# Nanobody substitutions against a Pyroglyphidae cystatin domain-containing protein

The target was a cystatin domain-containing protein from Pyroglyphidae: MSKPKQQDDHSKVGPICGGIAPESAEIDPNVREMVKKFQPKVEQKFGRKFQRFEPIKIRTQLVAGTNYFVKCHIGGDDYVHLRIYEPLPCMSKQPELIAIHPEMKKLNDPLDYFE

The starting binder was this nanobody: QVQLQESGGGLVQAGGSLRLSCAASGGTSSIYTMAWFRQAPGKAREFAAGINWNLNYTDYEDSVKGRFTISRDNAKNTMYLQMNSLKPEDTAVYYCAAGRRGYRVSFSREEWYDYWGKGTQVTVSS

Structure prediction before any mutation:
Amino acid sequence: MSKPKQQDDHSKVGPICGGIAPESAEIDPNVREMVKKFQPKVEQKFGRKFQRFEPIKIRTQLVAGTNYFVKCHIGGDDYVHLRIYEPLPCMSKQPELIAIHPEMKKLNDPLDYFE
Amino acid sequence: QVQLQESGGGLVQAGGSLRLSCAASGGTSSIYTMAWFRQAPGKAREFAAGINWNLNYTDYEDSVKGRFTISRDNAKNTMYLQMNSLKPEDTAVYYCAAGRRGYRVSFSREEWYDYWGKGTQVTVSS
């Protein structure tokens, strides 16, 4: 997998093929809606209802589609980290919640890769 | 090598119940997920139910929700599938599968599983 290196600033912050892009607080409204649909499953894992479920940061990884690593605010000083796969549109498949980090997170915990 | 052995299949009338077992042995400390897949005659094998040992998390294919319950006995390294309110369309060979991914809450893709049992036949008569 080759690196998509460029000399300008925008190429340095873009996705790296096979890697995970830097954290971003800019979340496409369609991605936000996709993430919010998984709230019931995340609540099931933690055994509680959340006061809110708001994506606030993401990292992306290009695959055949996109892996999203998402930090969601769930109320107070509590956050959860999720891994979601969105297939390419041509694949005619729905996004899928792949993994939930088992630890309750804080705002400043880094949003790292996890399986 | 991890080895999976299914049991509990058989013939049952519609509306009846069966309980499938999948015993795991050999190097099981690296197994975090297990699932049941099923293959009806003439059809592709499809996901039915999954469990993450590590997270105590389960999920089900929509057609079996509310009727099937997956569970685990940690002491025996055995996964169970309780199948209630069985229908003729539940007739299939049921396969046990096991995988190594510790945080997974999605179970539906066959490529996520490294180990497979040989299957057990469930036949539901009308």
């Amino acid at each position: 997998m080759s690196k998509p290196k460029q000399q300008d600033d925008h190429s340095k912050v873009g996705p790296i093929c096979g890697g995970i892009a830097p954290e971003s607080a800019e979340i496409d409204p369609n991605v936000r809606e996709m993430v919010k649909k998984f709230q019931p499953k995340v609540e099931q894992k933690f055994g509680r209802k959340f006061q809110r479920f708001e994506p606030i940061k993401i990292r992306t990884q290009l695959v055949a589609g996109t892996n999203y690593f998402v930090k969601c605010h769930i109320g107070g000083d509590d956050y959860v980290h999720l891994r979601i796969y969105e297939p390419l549109p041509c694949m005619s498949k729905q996004p899928e919640l792949i993994a939930i980090h088992p630890e309750m997170k804080k705002l400043n915990d880094p949003l790292d890769y996890f399986e | 090598q991890v080895q999976l052995q299914e049991s509990g299949g058989g013939l049952v009338q519609a509306g009846g119940s069966l309980r499938l077992s999948c015993a795991a042995s050999g190097g099981t400390s690296s197994i975090y997920t297990m699932a049941w897949f099923r293959q009806a005659p003439g059809k592709a094998r499809e996901f039915a139910a999954g469990i993450n040992w590590n997270l105590n998390y389960t999920d089900y294919e929509d057609s079996v929700k509310g009727r099937f319950t997956i569970s685990r006995d940690n002491a025996k390294n055995t996964m169970y599938l309780q199948m209630n309110s069985l229908k003729p369309e539940d007739t299939a060979v049921y396969y046990c599968a096991a995988g190594r991914r510790g945080y997974r809450v999605s179970f539906s893709r066959e490529e996520w599983y490294d180990y497979w049992g040989k299957g057990t036949q469930v036949t539901v008569s009308s």

The site combined a target helix carrying Lys41 and Lys45, a strand running from Glu96 to Ile100, and loop residues His101, Pro102, Phe114 and Glu115. The binder's CDR2 lay against the helix, while CDR3 paired with the strand and reached the loops. Numbering is sequential along each chain and follows no antibody scheme.

All structures and binding effects here were computed, with a model scoring each interface, and none was measured. Each variant was built on the current lead and compared with it.

## The CDR3 strand and the contact at Lys45

Y103R/R104Y/R109P was predicted to be very harmful. In the starting binder, Tyr103 packed on target Pro102 and Phe114, Arg104 lay on Ile98, and Arg109 formed a salt bridge with Glu96. The variant could not be placed reliably, so the damage could not be traced to one substitution.

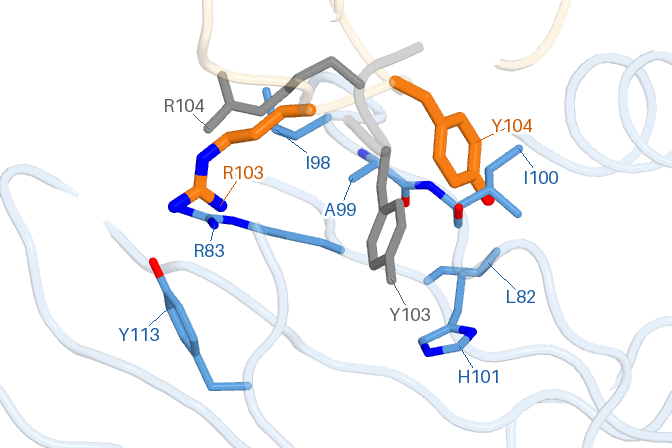
R104Y and Y103R laid onto the earlier pose near target Arg83, Ile98 and Ile100, with old side chains gray, new ones orange and target residues blue. These views use one predicted model apiece and draw its polar contacts as dashes; the text follows the consensus of the predictions, so the two can differ.

L55S/R101K/R104S also ranked far worse. Serine shortened two binder side chains that had provided packing, Leu55 against target Lys45 and Pro102, and Arg104 against Ile98, while position 101 stayed positive. Lost packing was a plausible cause, but the model gave no trustworthy complex to check.

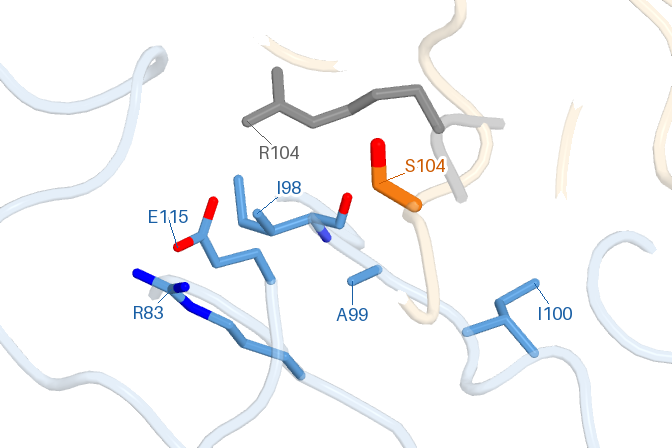
R104S beside target Arg83, Ile98 and Glu115.

L55I was a predicted gain and became the current lead. Isoleucine kept leucine's packing on target Lys45 and Pro102, and added a hydrogen bond to Lys45 involving the backbone. Binder Tyr103 also gained packing on His101 and a backbone hydrogen bond with Glu115. Branching closer to the main chain may have seated both loops better.

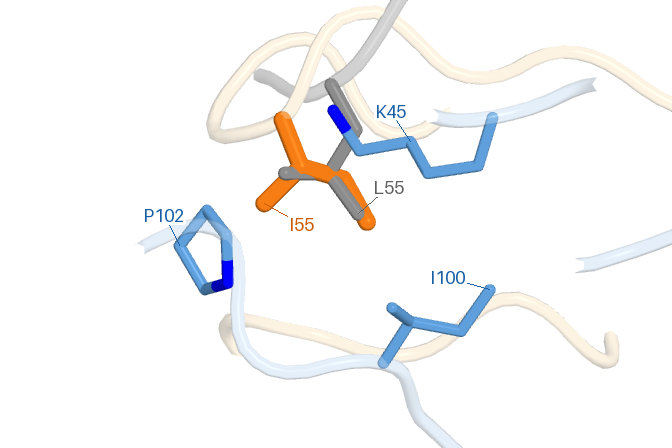
L55I with target Lys45, Ile100 and Pro102.

Y57Q/Y103L/S106D was far inferior by the score, and its pose was uncertain. It removed the binder's Tyr57 ring from target Lys41 and Lys45 and its Tyr103 ring from the loop residues. It also replaced Ser106, which hydrogen-bonded to target Glu96, with a potentially repulsive acid.

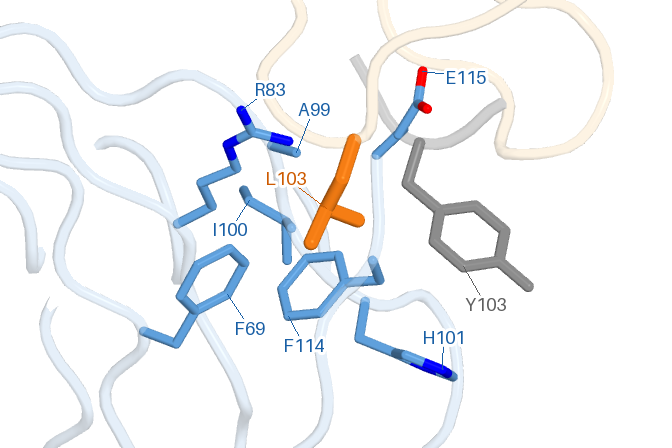
Y103L laid onto the earlier pose near target Ile100, His101 and Phe114.

## The flanks of CDR3

R101F/S106A/W112F ranked worse. Binder Phe101 packed on target Glu115 but could not replace arginine's salt bridge. Ala106 lost the hydrogen bond to Glu96, although it gained a backbone bond with Ile98, and Phe112 reached only Ile98 where tryptophan had also covered Glu96. Binder Tyr103 lost its bond with Glu115 too.

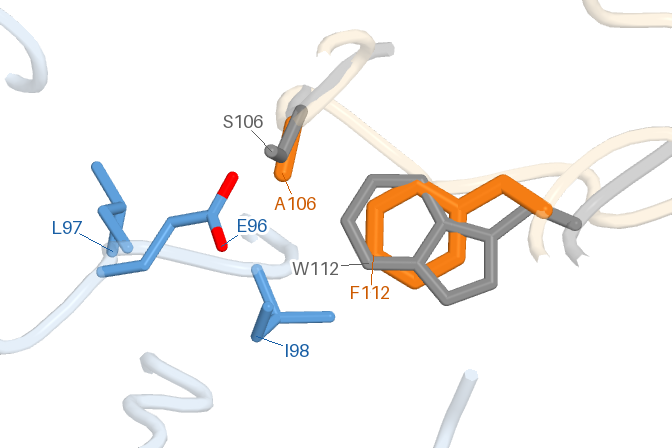
S106A and W112F along target Glu96, Leu97 and Ile98.

R101K/W112F was predicted to bind more tightly and took over as the current lead, retaining Ile55. Binder Lys101 kept the salt bridge with target Glu115 and added packing against it, while Phe112 only grazed Glu96 and Ile98. Neither substitution was isolated, but the shared W112F suggested that the previous loss arose from R101F, S106A or both.

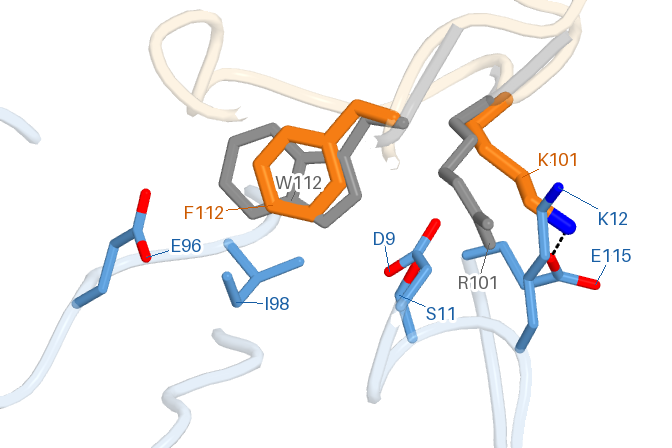
R101K and W112F near target Glu96, Ile98 and Glu115, with the old binder laid onto the new pose.

For I55E/Y103R/R109T, the prediction was a large loss. Charges replaced the binder's Ile55 and Tyr103, both of which packed on target Pro102, and threonine removed the positive partner of Glu96. No dependable pose emerged to separate these effects.

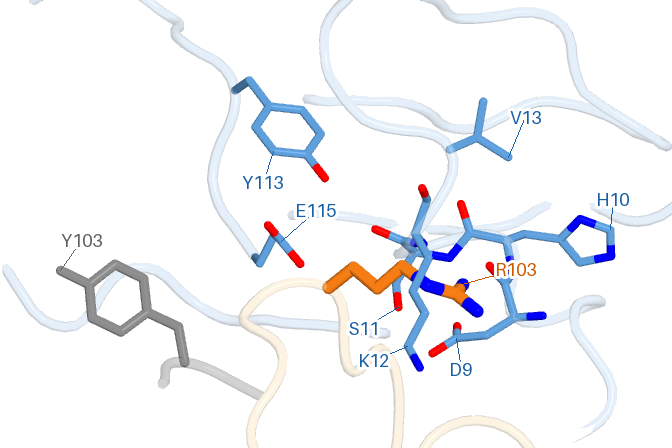
Y103R laid onto the earlier pose near target Lys12, Tyr113 and Glu115.

G102D was inferior by the score. Binder Gly102 had just brushed target Glu115, and aspartate made no lasting contact. Reduced loop flexibility or an unfavorable charge was possible, but the contacts did not settle the reason.

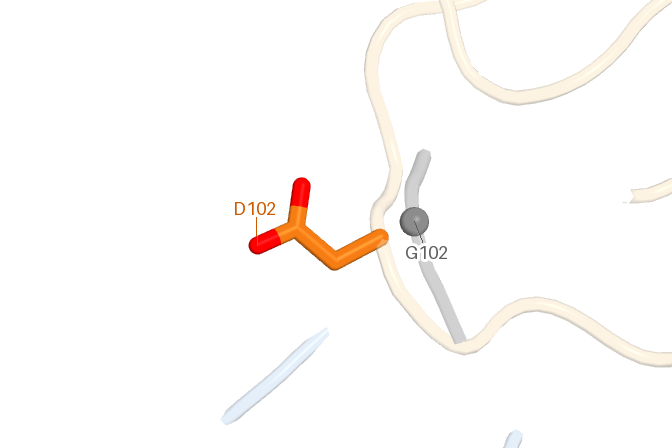
G102D, with no target residue close enough to be drawn.

## CDR2 and the helix

Y57S alone was predicted to be very harmful. Binder Tyr57 had packed on target Lys41 and Lys45, whose long hydrocarbon stems suit an aromatic face. Serine is too small to cover them, which probably explained why the model could no longer settle on a complex.

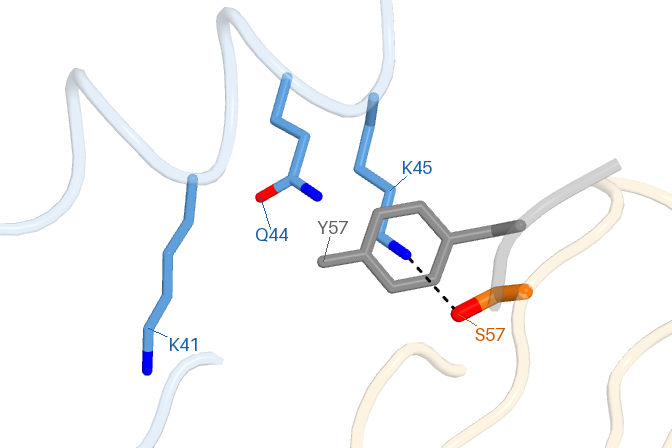
Y57S beside target Lys41, Gln44 and Lys45.

I55F/R104Y ranked far worse and left the binding mode unresolved. It put rings where binder Ile55 had fitted against target Lys45 and Pro102 and where Arg104 had rested on Ile98. Either spot may have been too cramped for one.

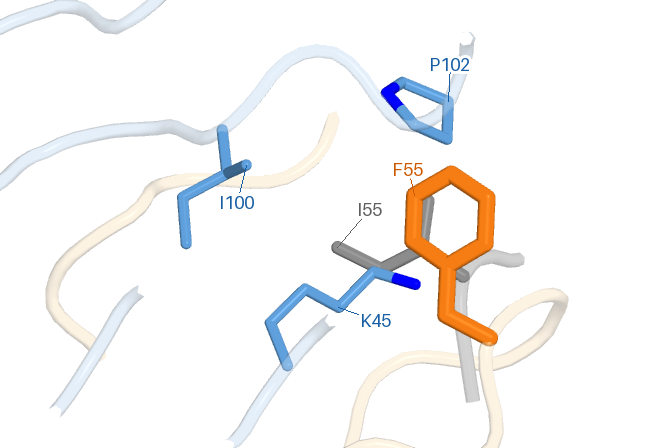
I55F laid onto the earlier pose near target Lys45, Ile100 and Pro102.

With D59T, the binder was predicted to bind more weakly. Its Asp59 had formed a salt bridge with target Lys41, whereas neutral threonine held no steady contact. Binder Val105 picked up packing and a hydrogen bond with Lys41, but these apparently did not make up for the charge pair.

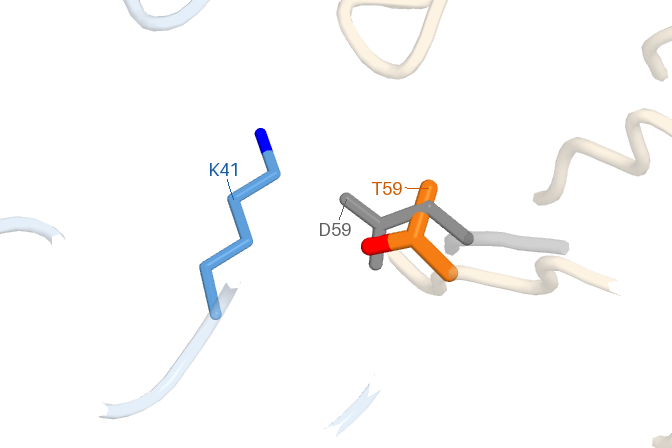
D59T beside target Lys41.

## Charges and rings across both loops

R109I produced a large predicted loss. Binder Ile109 packed on target Glu96 but gave up arginine's salt bridge, and Lys101 lost its packing on Glu115. Arginine had also sat near the like-charged target Lys93, so its pairing with Glu96 evidently outweighed any repulsion.

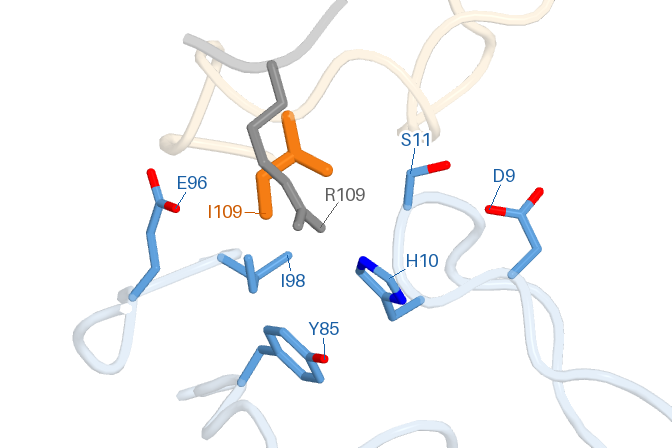
R109I near target Tyr85, Glu96 and Ile98.

I55D/Y113D was predicted to be harmful. Binder Asp55 made a salt bridge with target Lys45 but no longer packed on Pro102, and position 113 had no stable contact before or after. The pose shifted: binder Arg104 now paired with Glu115, while Lys101 and Arg109 lost their salt bridges. New charge pairs thus came at the expense of existing ones.

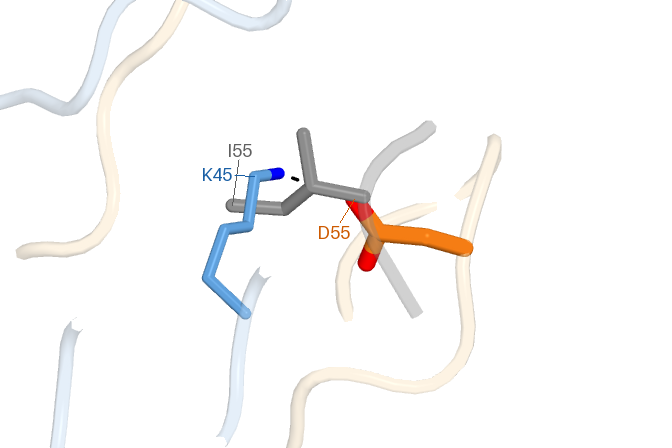
I55D beside target Lys45, with the old binder laid onto the new pose.

Y103S scored as far inferior. Binder Ser103 kept the backbone bond with target Ile100 and some contact with Phe114, but lost His101, Pro102 and the bond with Glu115. In CDR2, new contacts with Gln44 appeared as Ile55 lost its hydrogen bond to Lys45. The ring therefore seemed to help position both loops.

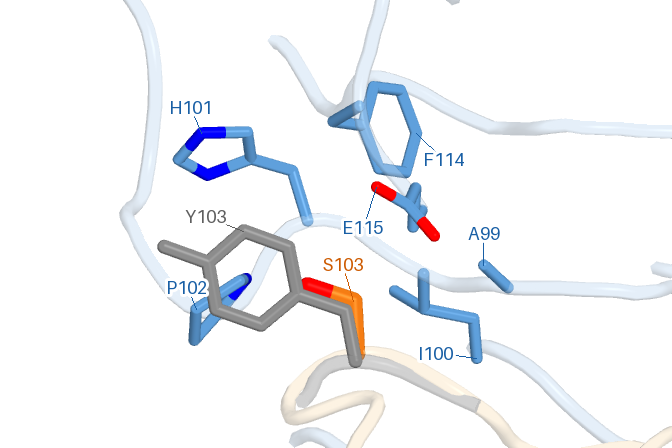
Y103S with target Ile100, His101, Pro102, Phe114 and Glu115.

## CDR3 near the target's C terminus

K101R/G102D/R104M ranked better and was carried forward as the current lead. The binder's restored Arg101 packed on target Glu115 without a salt bridge, close to the like-charged Arg83. Asp102 made a backbone hydrogen bond with Glu115, and Met104 only lightly touched Ile98, Ala99 and Glu115. Binder Arg109 and Phe112 gained packing on Glu96 and Ile98, respectively.

Because G102D alone had been a predicted loss, its effect may have depended on its neighbors. Removing a positive charge at 104, which had started near target Arg83, could also have helped, but no single substitution could be credited.

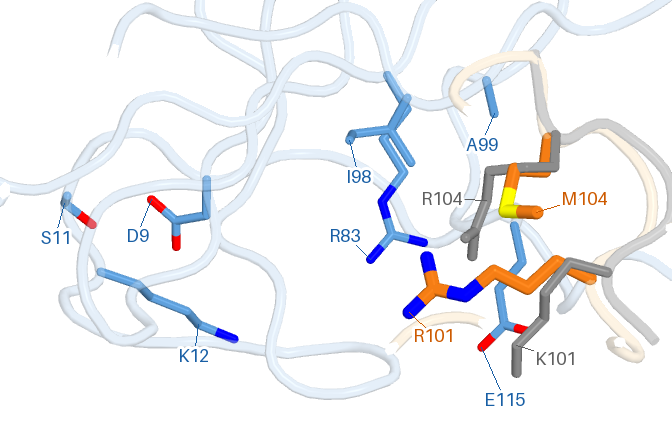
K101R and R104M near target Arg83, Ile98, Ala99 and Glu115.

Y103D was predicted to bind much more weakly, with no credible pose. Binder Tyr103 had packed against target His101, Pro102 and Phe114. Aspartate probably offered too little nonpolar surface for them, and it brought a negative charge toward Glu115.

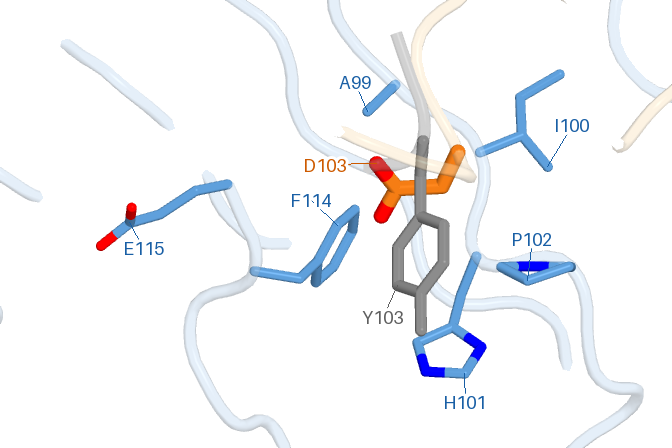
Y103D with target His101, Pro102, Phe114 and Glu115.

A large predicted loss followed from D59Y/R101P/S106R. The variant removed the binder's acid opposite target Lys41, constrained the loop beside Glu115 with proline, and put a bulky residue where Ser106 had fitted against Glu96 and Ile98. The complex was too uncertain to show which mattered.

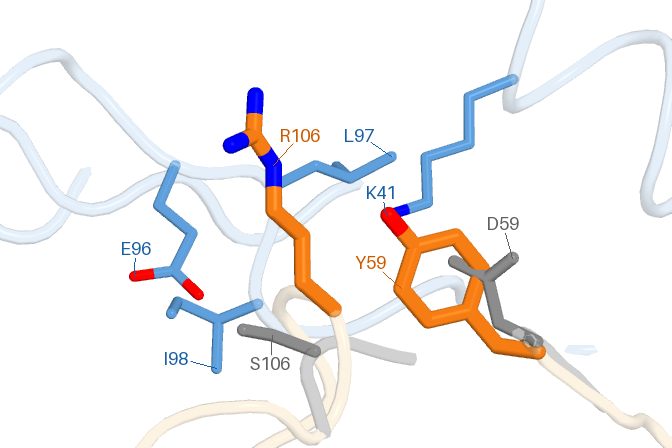
S106R and D59Y laid onto the earlier pose near target Lys41, Glu96 and Ile98.

D102N/Y103W ranked far worse. Binder Trp103 still packed on target His101, Pro102 and Phe114 and bonded with Ile100, but both changed positions lost their backbone bonds with Glu115. Binder Ile55 also lost its hydrogen bond to Lys45. Keeping an aromatic ring was not enough here, although either substitution could have been responsible.

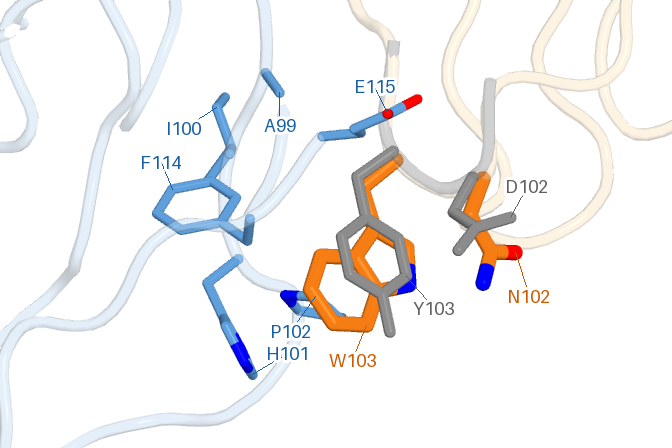
D102N and Y103W near target His101, Pro102, Phe114 and Glu115.

## What this target wants from a binder

The best design overall carried L55I/G102D/R104M/W112F, with position 101 back at arginine. It ranked far better than the start, and its interface was predicted with confidence.

Final sequence: QVQLQESGGGLVQAGGSLRLSCAASGGTSSIYTMAWFRQAPGKAREFAAGINWNINYTDYEDSVKGRFTISRDNAKNTMYLQMNSLKPEDTAVYYCAAGRRDYMVSFSREEFYDYWGKGTQVTVSS

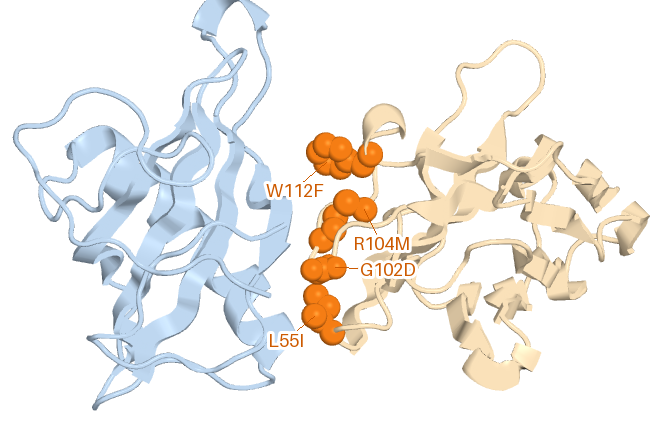
The final complex, with the target pale blue, the binder pale orange and side chains that differ from the start as orange spheres.

At the target helix, the predictions favored three binder residues: a compact, branched Ile55 against Lys45 and Pro102, a Tyr57 ring across Lys41 and Lys45, and an acidic Asp59 paired with Lys41.

Along the target strand and loops, they favored binder Tyr103 against His101, Pro102 and Phe114, a small hydroxyl-bearing Ser106 at Glu96, and a positive Arg109 paired with that same acid. Binder Val105, which was never varied, packed along the strand and joined its backbone hydrogen bonding. A long, positive side chain at 101 suited the Glu115 region, while Asp102, Met104 and Phe112 were supported only in combinations.

The predictions argued most clearly against shrinking the binder's Tyr57 or Tyr103, placing a charge at 103, and removing the charge partners of target Lys41 and Glu96.